Interviewer: What is the target?

Designer: UPF0248 protein GACE_0115 from Geoglobus acetivorans, or possibly one domain of it.

Interviewer: We start from a 63-residue minibinder. Where does it sit?

Target: MKKSEIKVILDKFRWHPEYDLRNVLIKYIDRPKGYSVISGEQIREIGHAFIYTESSTIPHHRVIEISYCGKTVWKKLINSGELADRDDGEKQA

Starting binder: NDEEFFYELAKEIVKNEKLKEKFLEKAKYFEENGTPSEKEKAKLFKKYYLEFEIELLAKKLNQ

Predicted starting complex, target first:
Amino acid sequence: MKKSEIKVILDKFRWHPEYDLRNVLIKYIDRPKGYSVISGEQIREIGHAFIYTESSTIPHHRVIEISYCGKTVWKKLINSGELADRDDGEKQA
Amino acid sequence: NDEEFFYELAKEIVKNEKLKEKFLEKAKYFEENGTPSEKEKAKLFKKYYLEFEIELLAKKLNQ
């Protein structure tokens, strides 16, 4: 695929007039915490392979879930659901 | 590519008059507050939208 699903979805939320990035949450793999969540509002640029924020650069392949207004609109397909999250012990809740 | 994305999005949006006001607001936001890249994209987006809007109006007048 020439363009990642992540870029397609985020570009839509950023530019389509019915959507607002302030309502988007992005969950991604982030060491040492295991994962982190950012608001779409923090995105400065949606690149071909990366999401650029003021403080970080997030590769598209580390994104595991995107939600809009609290509802999941994309989730990474992981077989056992545990392959990408080997650090499950870091989850505090 | 990004040009194709904005071309297709503008084409979709122009067909729905309810989206015009929100489109103009969002395009204005990026032109004023966007990164240099986003400012250029907003100009391209508005250009495609205007071209389609003119085309649709012309078709209505010829019907």

Designer: Its three helices meet a target site comprising a helical stretch from K7 to W15, the loop from H16 to D20, and a strand from R44 to I46. Every structure and outcome here is computed, and none is measured.

Interviewer: The first mutation is L19N, in the binder's second helix, where leucine touches target P17 and E18. What happens?

Designer: Predicted affinity holds level, so the starting design remains the incumbent, our best so far. Asparagine keeps only the P17 contact, while binder I13 reaches target H16. A polar residue seems tolerable here.

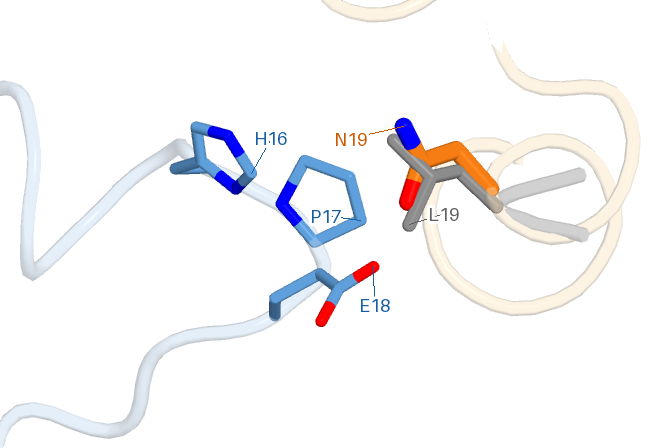
L19N near target H16, P17 and E18, with the old side chain gray, the new one orange and target residues blue. Throughout, dashed lines are the polar contacts of just the one model drawn; the text goes by what most predictions agree on, which may be fewer bonds.

Interviewer: And K22F, replacing a lysine that rests against target P17?

Designer: It scores far below the incumbent. The prediction cannot place the binder reliably, so contacts offer no explanation. A rigid ring may simply be hard to fit here.

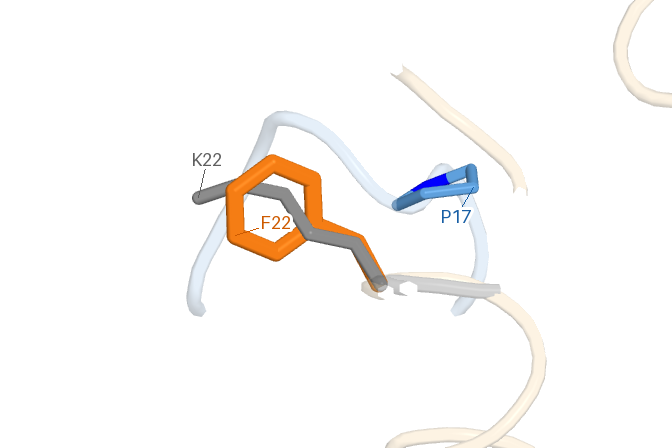
K22F with target P17.

Interviewer: Binder K26 hydrogen-bonds to the backbone of target R14, H16 and Y19, and lies against R14 and W15. What about K26L?

Designer: That is predicted to weaken binding. Leucine touches only W15, and binder F23 loses target P17. Lysine's amino group can donate hydrogen bonds to several backbone carbonyls where a helix ends, and leucine's inability to do so is the likely cost.

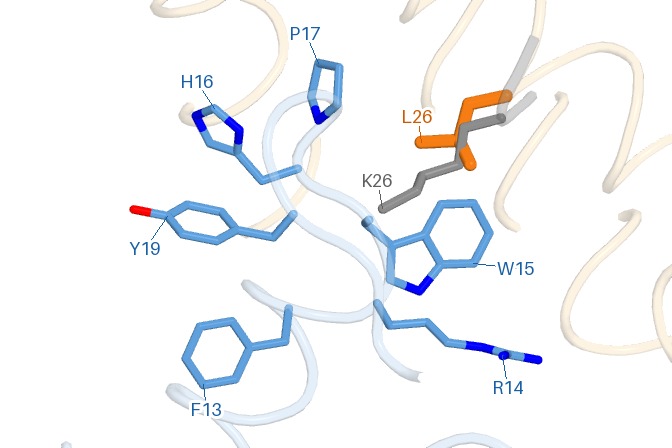
K26L with target F13 through P17, and Y19.

Interviewer: In the third helix, A42 contacts target W15. How does A42T fare?

Designer: The predicted effect is neutral, and alanine stays. Threonine merely grazes W15, so its short, partly polar branch apparently adds little.

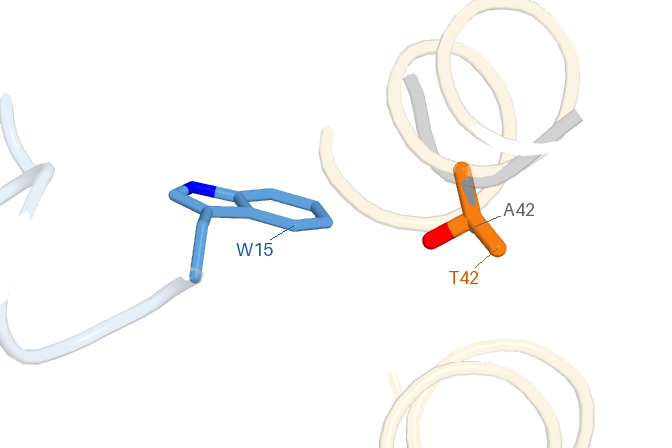
A42T with target W15.

Interviewer: F5L changes a first-helix ring that lies across target D11, K12 and W15. The result?

Designer: Predicted affinity decreases. Leucine retains only D11. It is still hydrophobic, but probably lacks the breadth and reach to cover the lysine's chain and the tryptophan.

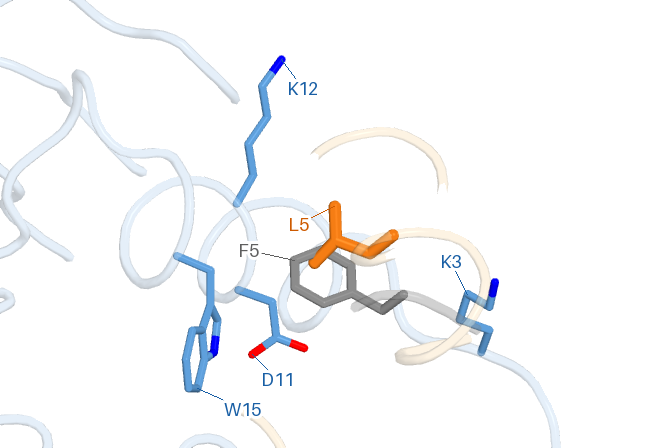
F5L with target K3, D11, K12 and W15.

Interviewer: Back to the leucine beside target P17 and E18: what does L19A do?

Designer: It scores below the incumbent. Alanine keeps both contacts and binder N16 gains a hydrogen bond to target E18, but binder D2 loses its salt bridge to target K7. Since asparagine was tolerated, alanine may be too small, though the local contacts don't show it.

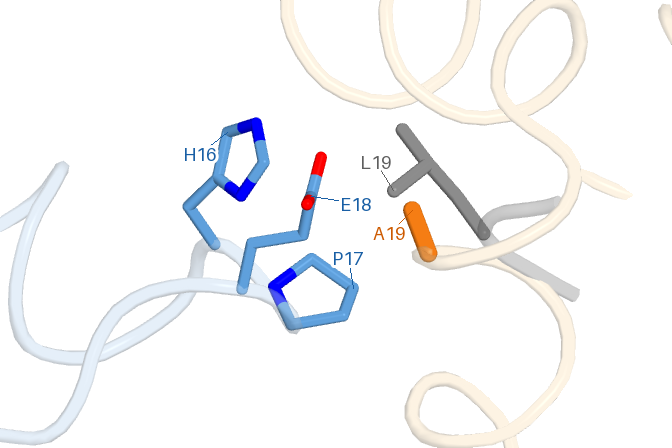
L19A with target H16, P17 and E18.

Interviewer: K41, in the third helix, lies along target W15. What comes of K41V?

Designer: The predicted effect is negative. Valine still touches W15, but binder F5 and E38 no longer do. A short, branched side chain may disturb how the tryptophan is held.

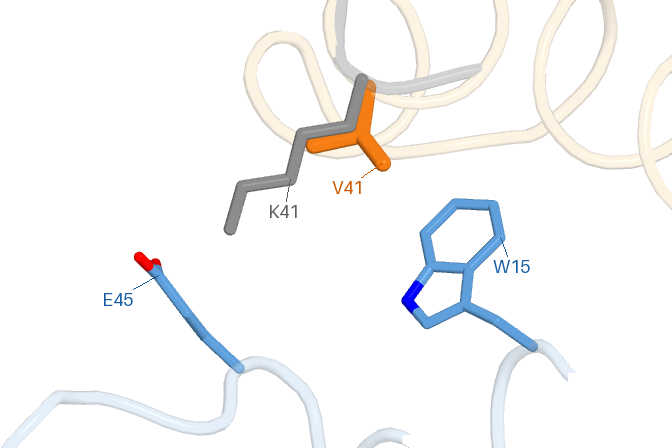
K41V with target W15 and E45.

Interviewer: What about F5A, at the ring covering target D11, K12 and W15?

Designer: Predicted affinity decreases steeply, and no trustworthy arrangement of the complex emerges. Alanine removes more surface than leucine did and costs more, suggesting that this ring is an anchor.

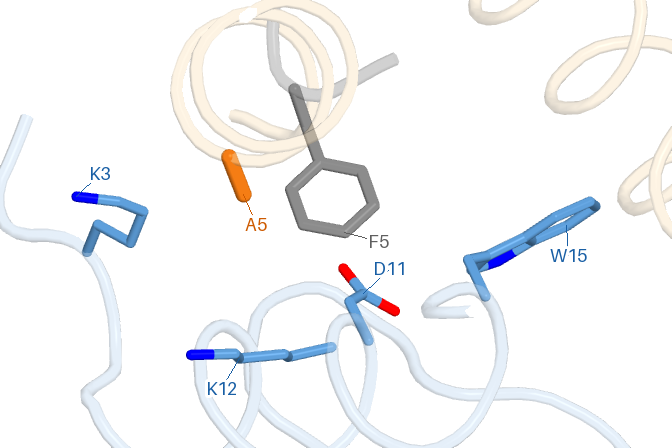
F5A with target K3, D11, K12 and W15.

Interviewer: And K41Q, again at the lysine flanking target W15?

Designer: This is predicted to weaken binding, although glutamine keeps the contact. Both replacements are shorter and uncharged, so lysine's reach or positive charge may matter, as either can suit an aromatic ring.

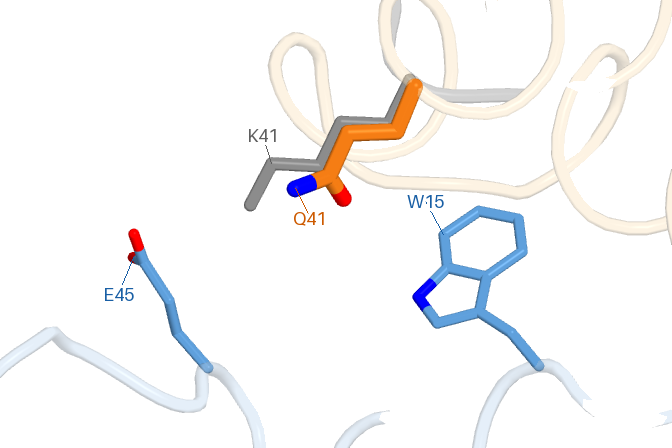
K41Q with target W15 and E45.

Interviewer: A58K falls late in the third helix, where alanine has no lasting contact with the target. What is the outcome?

Designer: Predicted affinity is essentially unchanged, and the mutation is not kept. Lysine makes no lasting contact either. Binder E12 gains a hydrogen bond to target H16, but that bond also appeared with K26L, A42T and both K41 mutations, so it says little alone.

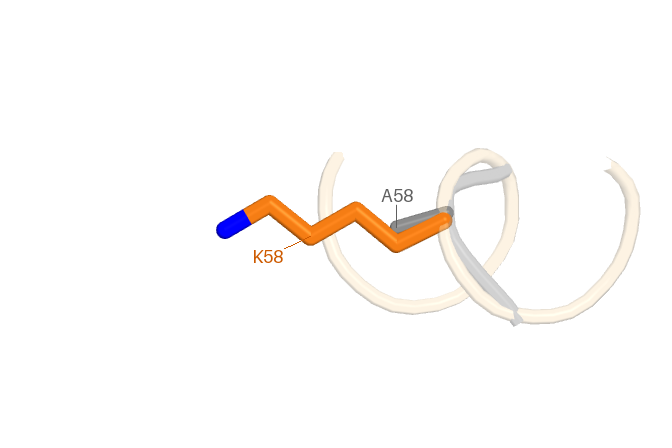
A58K, with the old binder laid onto the new pose and no target residue close enough to draw.

Interviewer: Binder E38 forms a salt bridge with target R14 and touches W15. How does E38P do?

Designer: The predicted effect is strongly negative. The salt bridge disappears, and proline only skims target W15 and E45. Losing the charge pair probably hurts, and proline may also distort the start of the third helix.

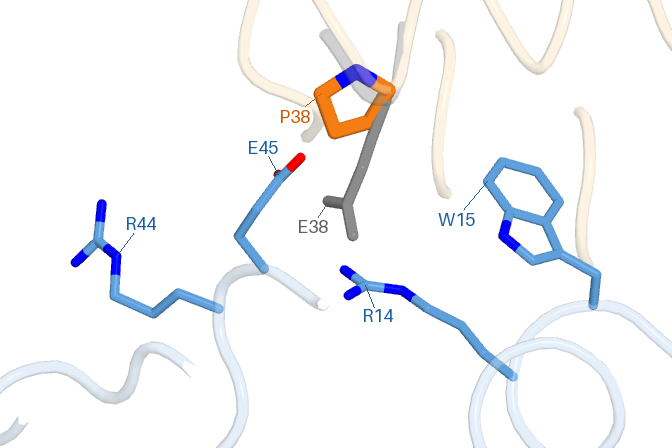
E38P with target R14, W15, R44 and E45.

Interviewer: What does A42L make of the alanine next to target W15?

Designer: Predicted affinity increases, and this becomes the incumbent. Leucine contacts W15, and binder F23 now does too, while binder F45 lets go. Binder E4 pairs with target K3, and the E12 bond to target H16 appears. Leucine plausibly fills space around the tryptophan that threonine could not.

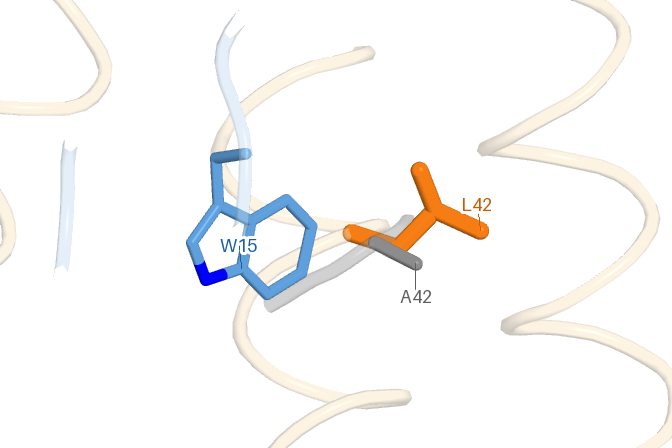
A42L with target W15.

Interviewer: Then L42I swaps that leucine, against target W15, for its isomer. With what effect?

Designer: It scores below the new incumbent. Isoleucine still touches W15, but binder F23 loses that contact and binder K26 no longer rests against target H16. Shape seems to count: isoleucine, like threonine, branches close to the backbone.

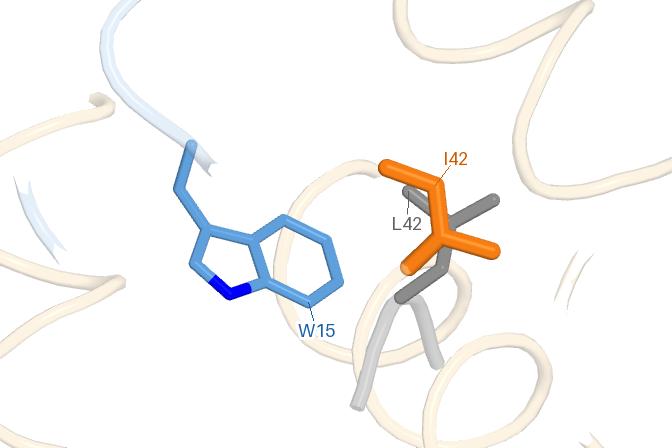
L42I with target W15.

Interviewer: Binder S37, early in the third helix, just brushes target E45. What about S37R?

Designer: It scores about level, so serine stays. Arginine lies against E45 and forms a salt bridge with it. At the rim, such a pair may barely repay the cost of shedding water and fixing a flexible side chain.

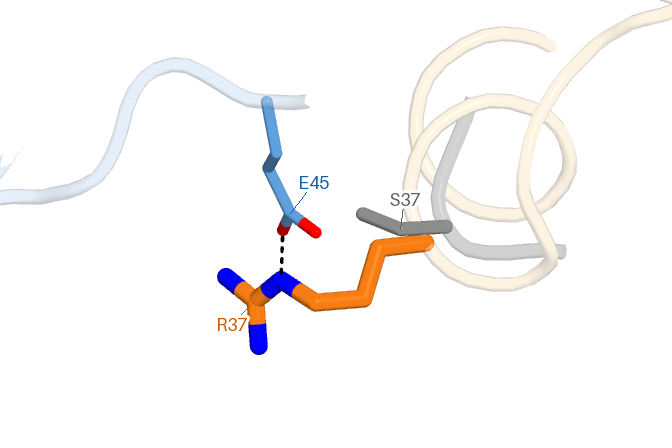
S37R with target E45.

Interviewer: F23 in the second helix now touches target W15 and P17. What follows from F23V?

Designer: The predicted effect is negligible, and the incumbent stands. Valine keeps only P17. The E4 and E12 interactions go, as does a bond from binder K26 to the backbone of target F13, while binder I13 gains target H16. These contacts don't explain why so little changes.

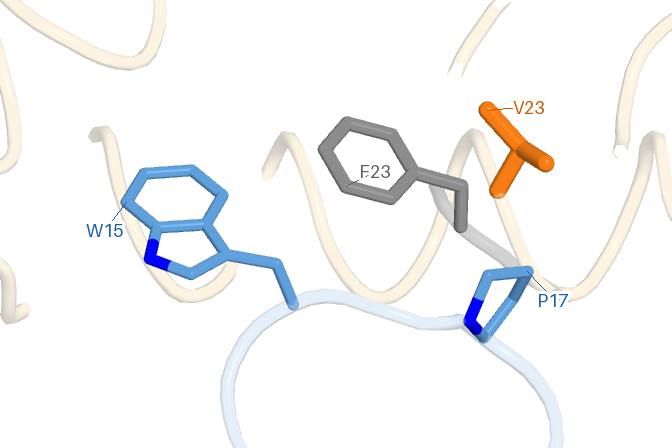
F23V with target W15 and P17.

Interviewer: In the incumbent, K22 only grazes target P17 and E18. How about K22L?

Designer: Predicted affinity stays about the same, and lysine remains. Leucine settles against P17, so hydrophobicity alone probably wasn't phenylalanine's problem, although that step used the starting design.

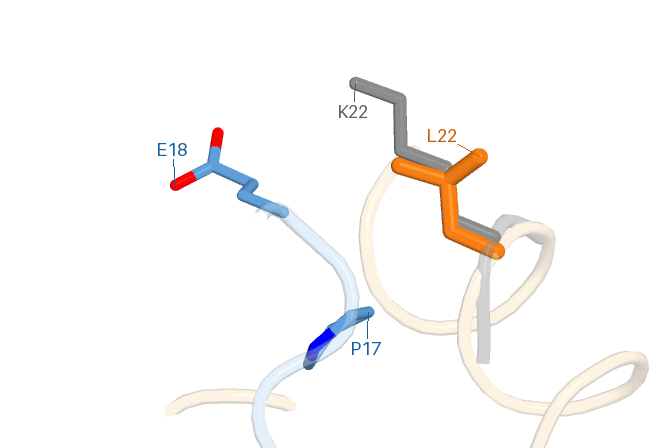
K22L with target P17 and E18.

Interviewer: F30A removes a second-helix ring that contacts target R14 and W15. What happens?

Designer: It is predicted to strengthen binding and becomes the incumbent, retaining A42L. Alanine keeps only W15, and binder L42 loses its contact with that residue. However, binder K26 gains contact with target R14, S37 rests against target E45, and K41 hydrogen-bonds to the backbone of target I46. Removing the ring may let the binder settle closer to the strand.

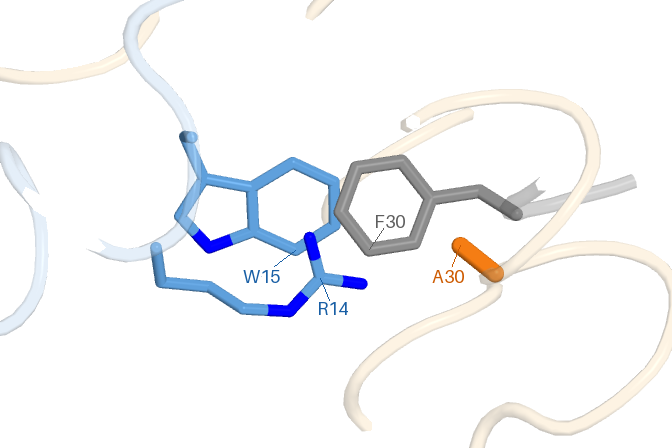
F30A with target R14 and W15.

Interviewer: And A30M, at that alanine beside target W15?

Designer: It scores far below the incumbent. Methionine touches R14 and W15, and binder L42 regains W15, but K26 no longer rests against target H16, nor S37 against target E45. Bulk here may obstruct the closer fit, though size alone doesn't explain so large a drop.

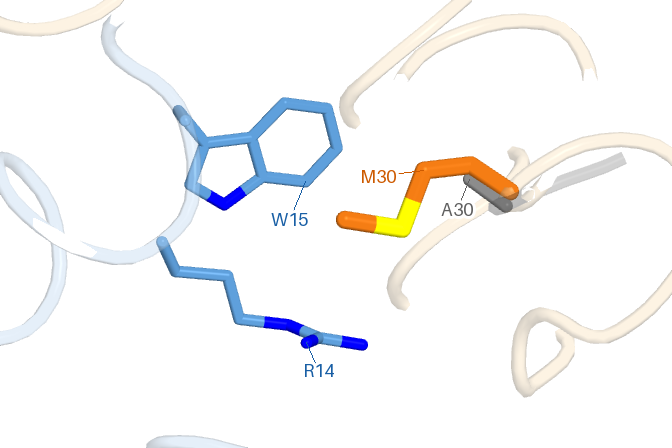
A30M with target R14 and W15.

Interviewer: Which design is best overall?

Designer: The one carrying A42L and F30A. Its predicted affinity is far above that of the start, and its interface is modelled with confidence.

Final binder: NDEEFFYELAKEIVKNEKLKEKFLEKAKYAEENGTPSEKEKLKLFKKYYLEFEIELLAKKLNQ

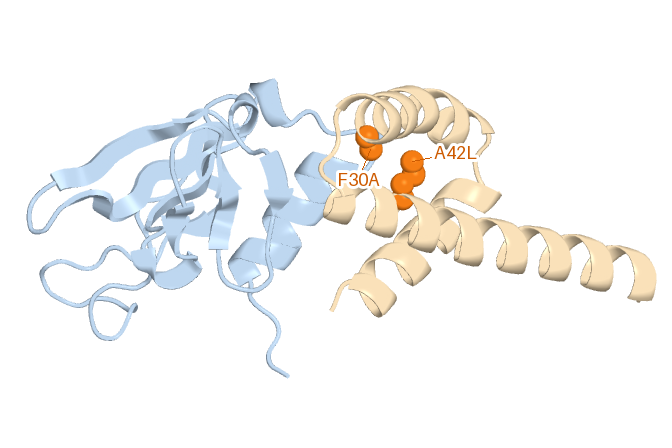
The final complex, with the target pale blue, the binder pale orange and side chains that differ from the start as orange spheres.

Interviewer: So what does this target want from a binder?

Designer: The predictions favor surrounding target W15 while engaging the neighboring backbone. On the binder, that means a broad ring at position 5, lysine at 26 for backbone hydrogen bonds, glutamate at 38 opposite target R14, and lysine at 41 alongside W15. Position 30 does best small. Leucine is preferred at 42, although it no longer touches W15 directly in the final design. Binder F6, L9, I13 and L19 extend the hydrophobic cover over target W15, H16 and P17.

Positions 23, 37 and 58 tolerate the substitutions tried, and an added salt bridge to target E45 brings no clear predicted gain. The predictions argue against shrinking F5, replacing either K26 or K41 with the uncharged residues tried, and using alanine at 19, phenylalanine at 22, bulky residues at 30, proline at 38 or isoleucine at 42.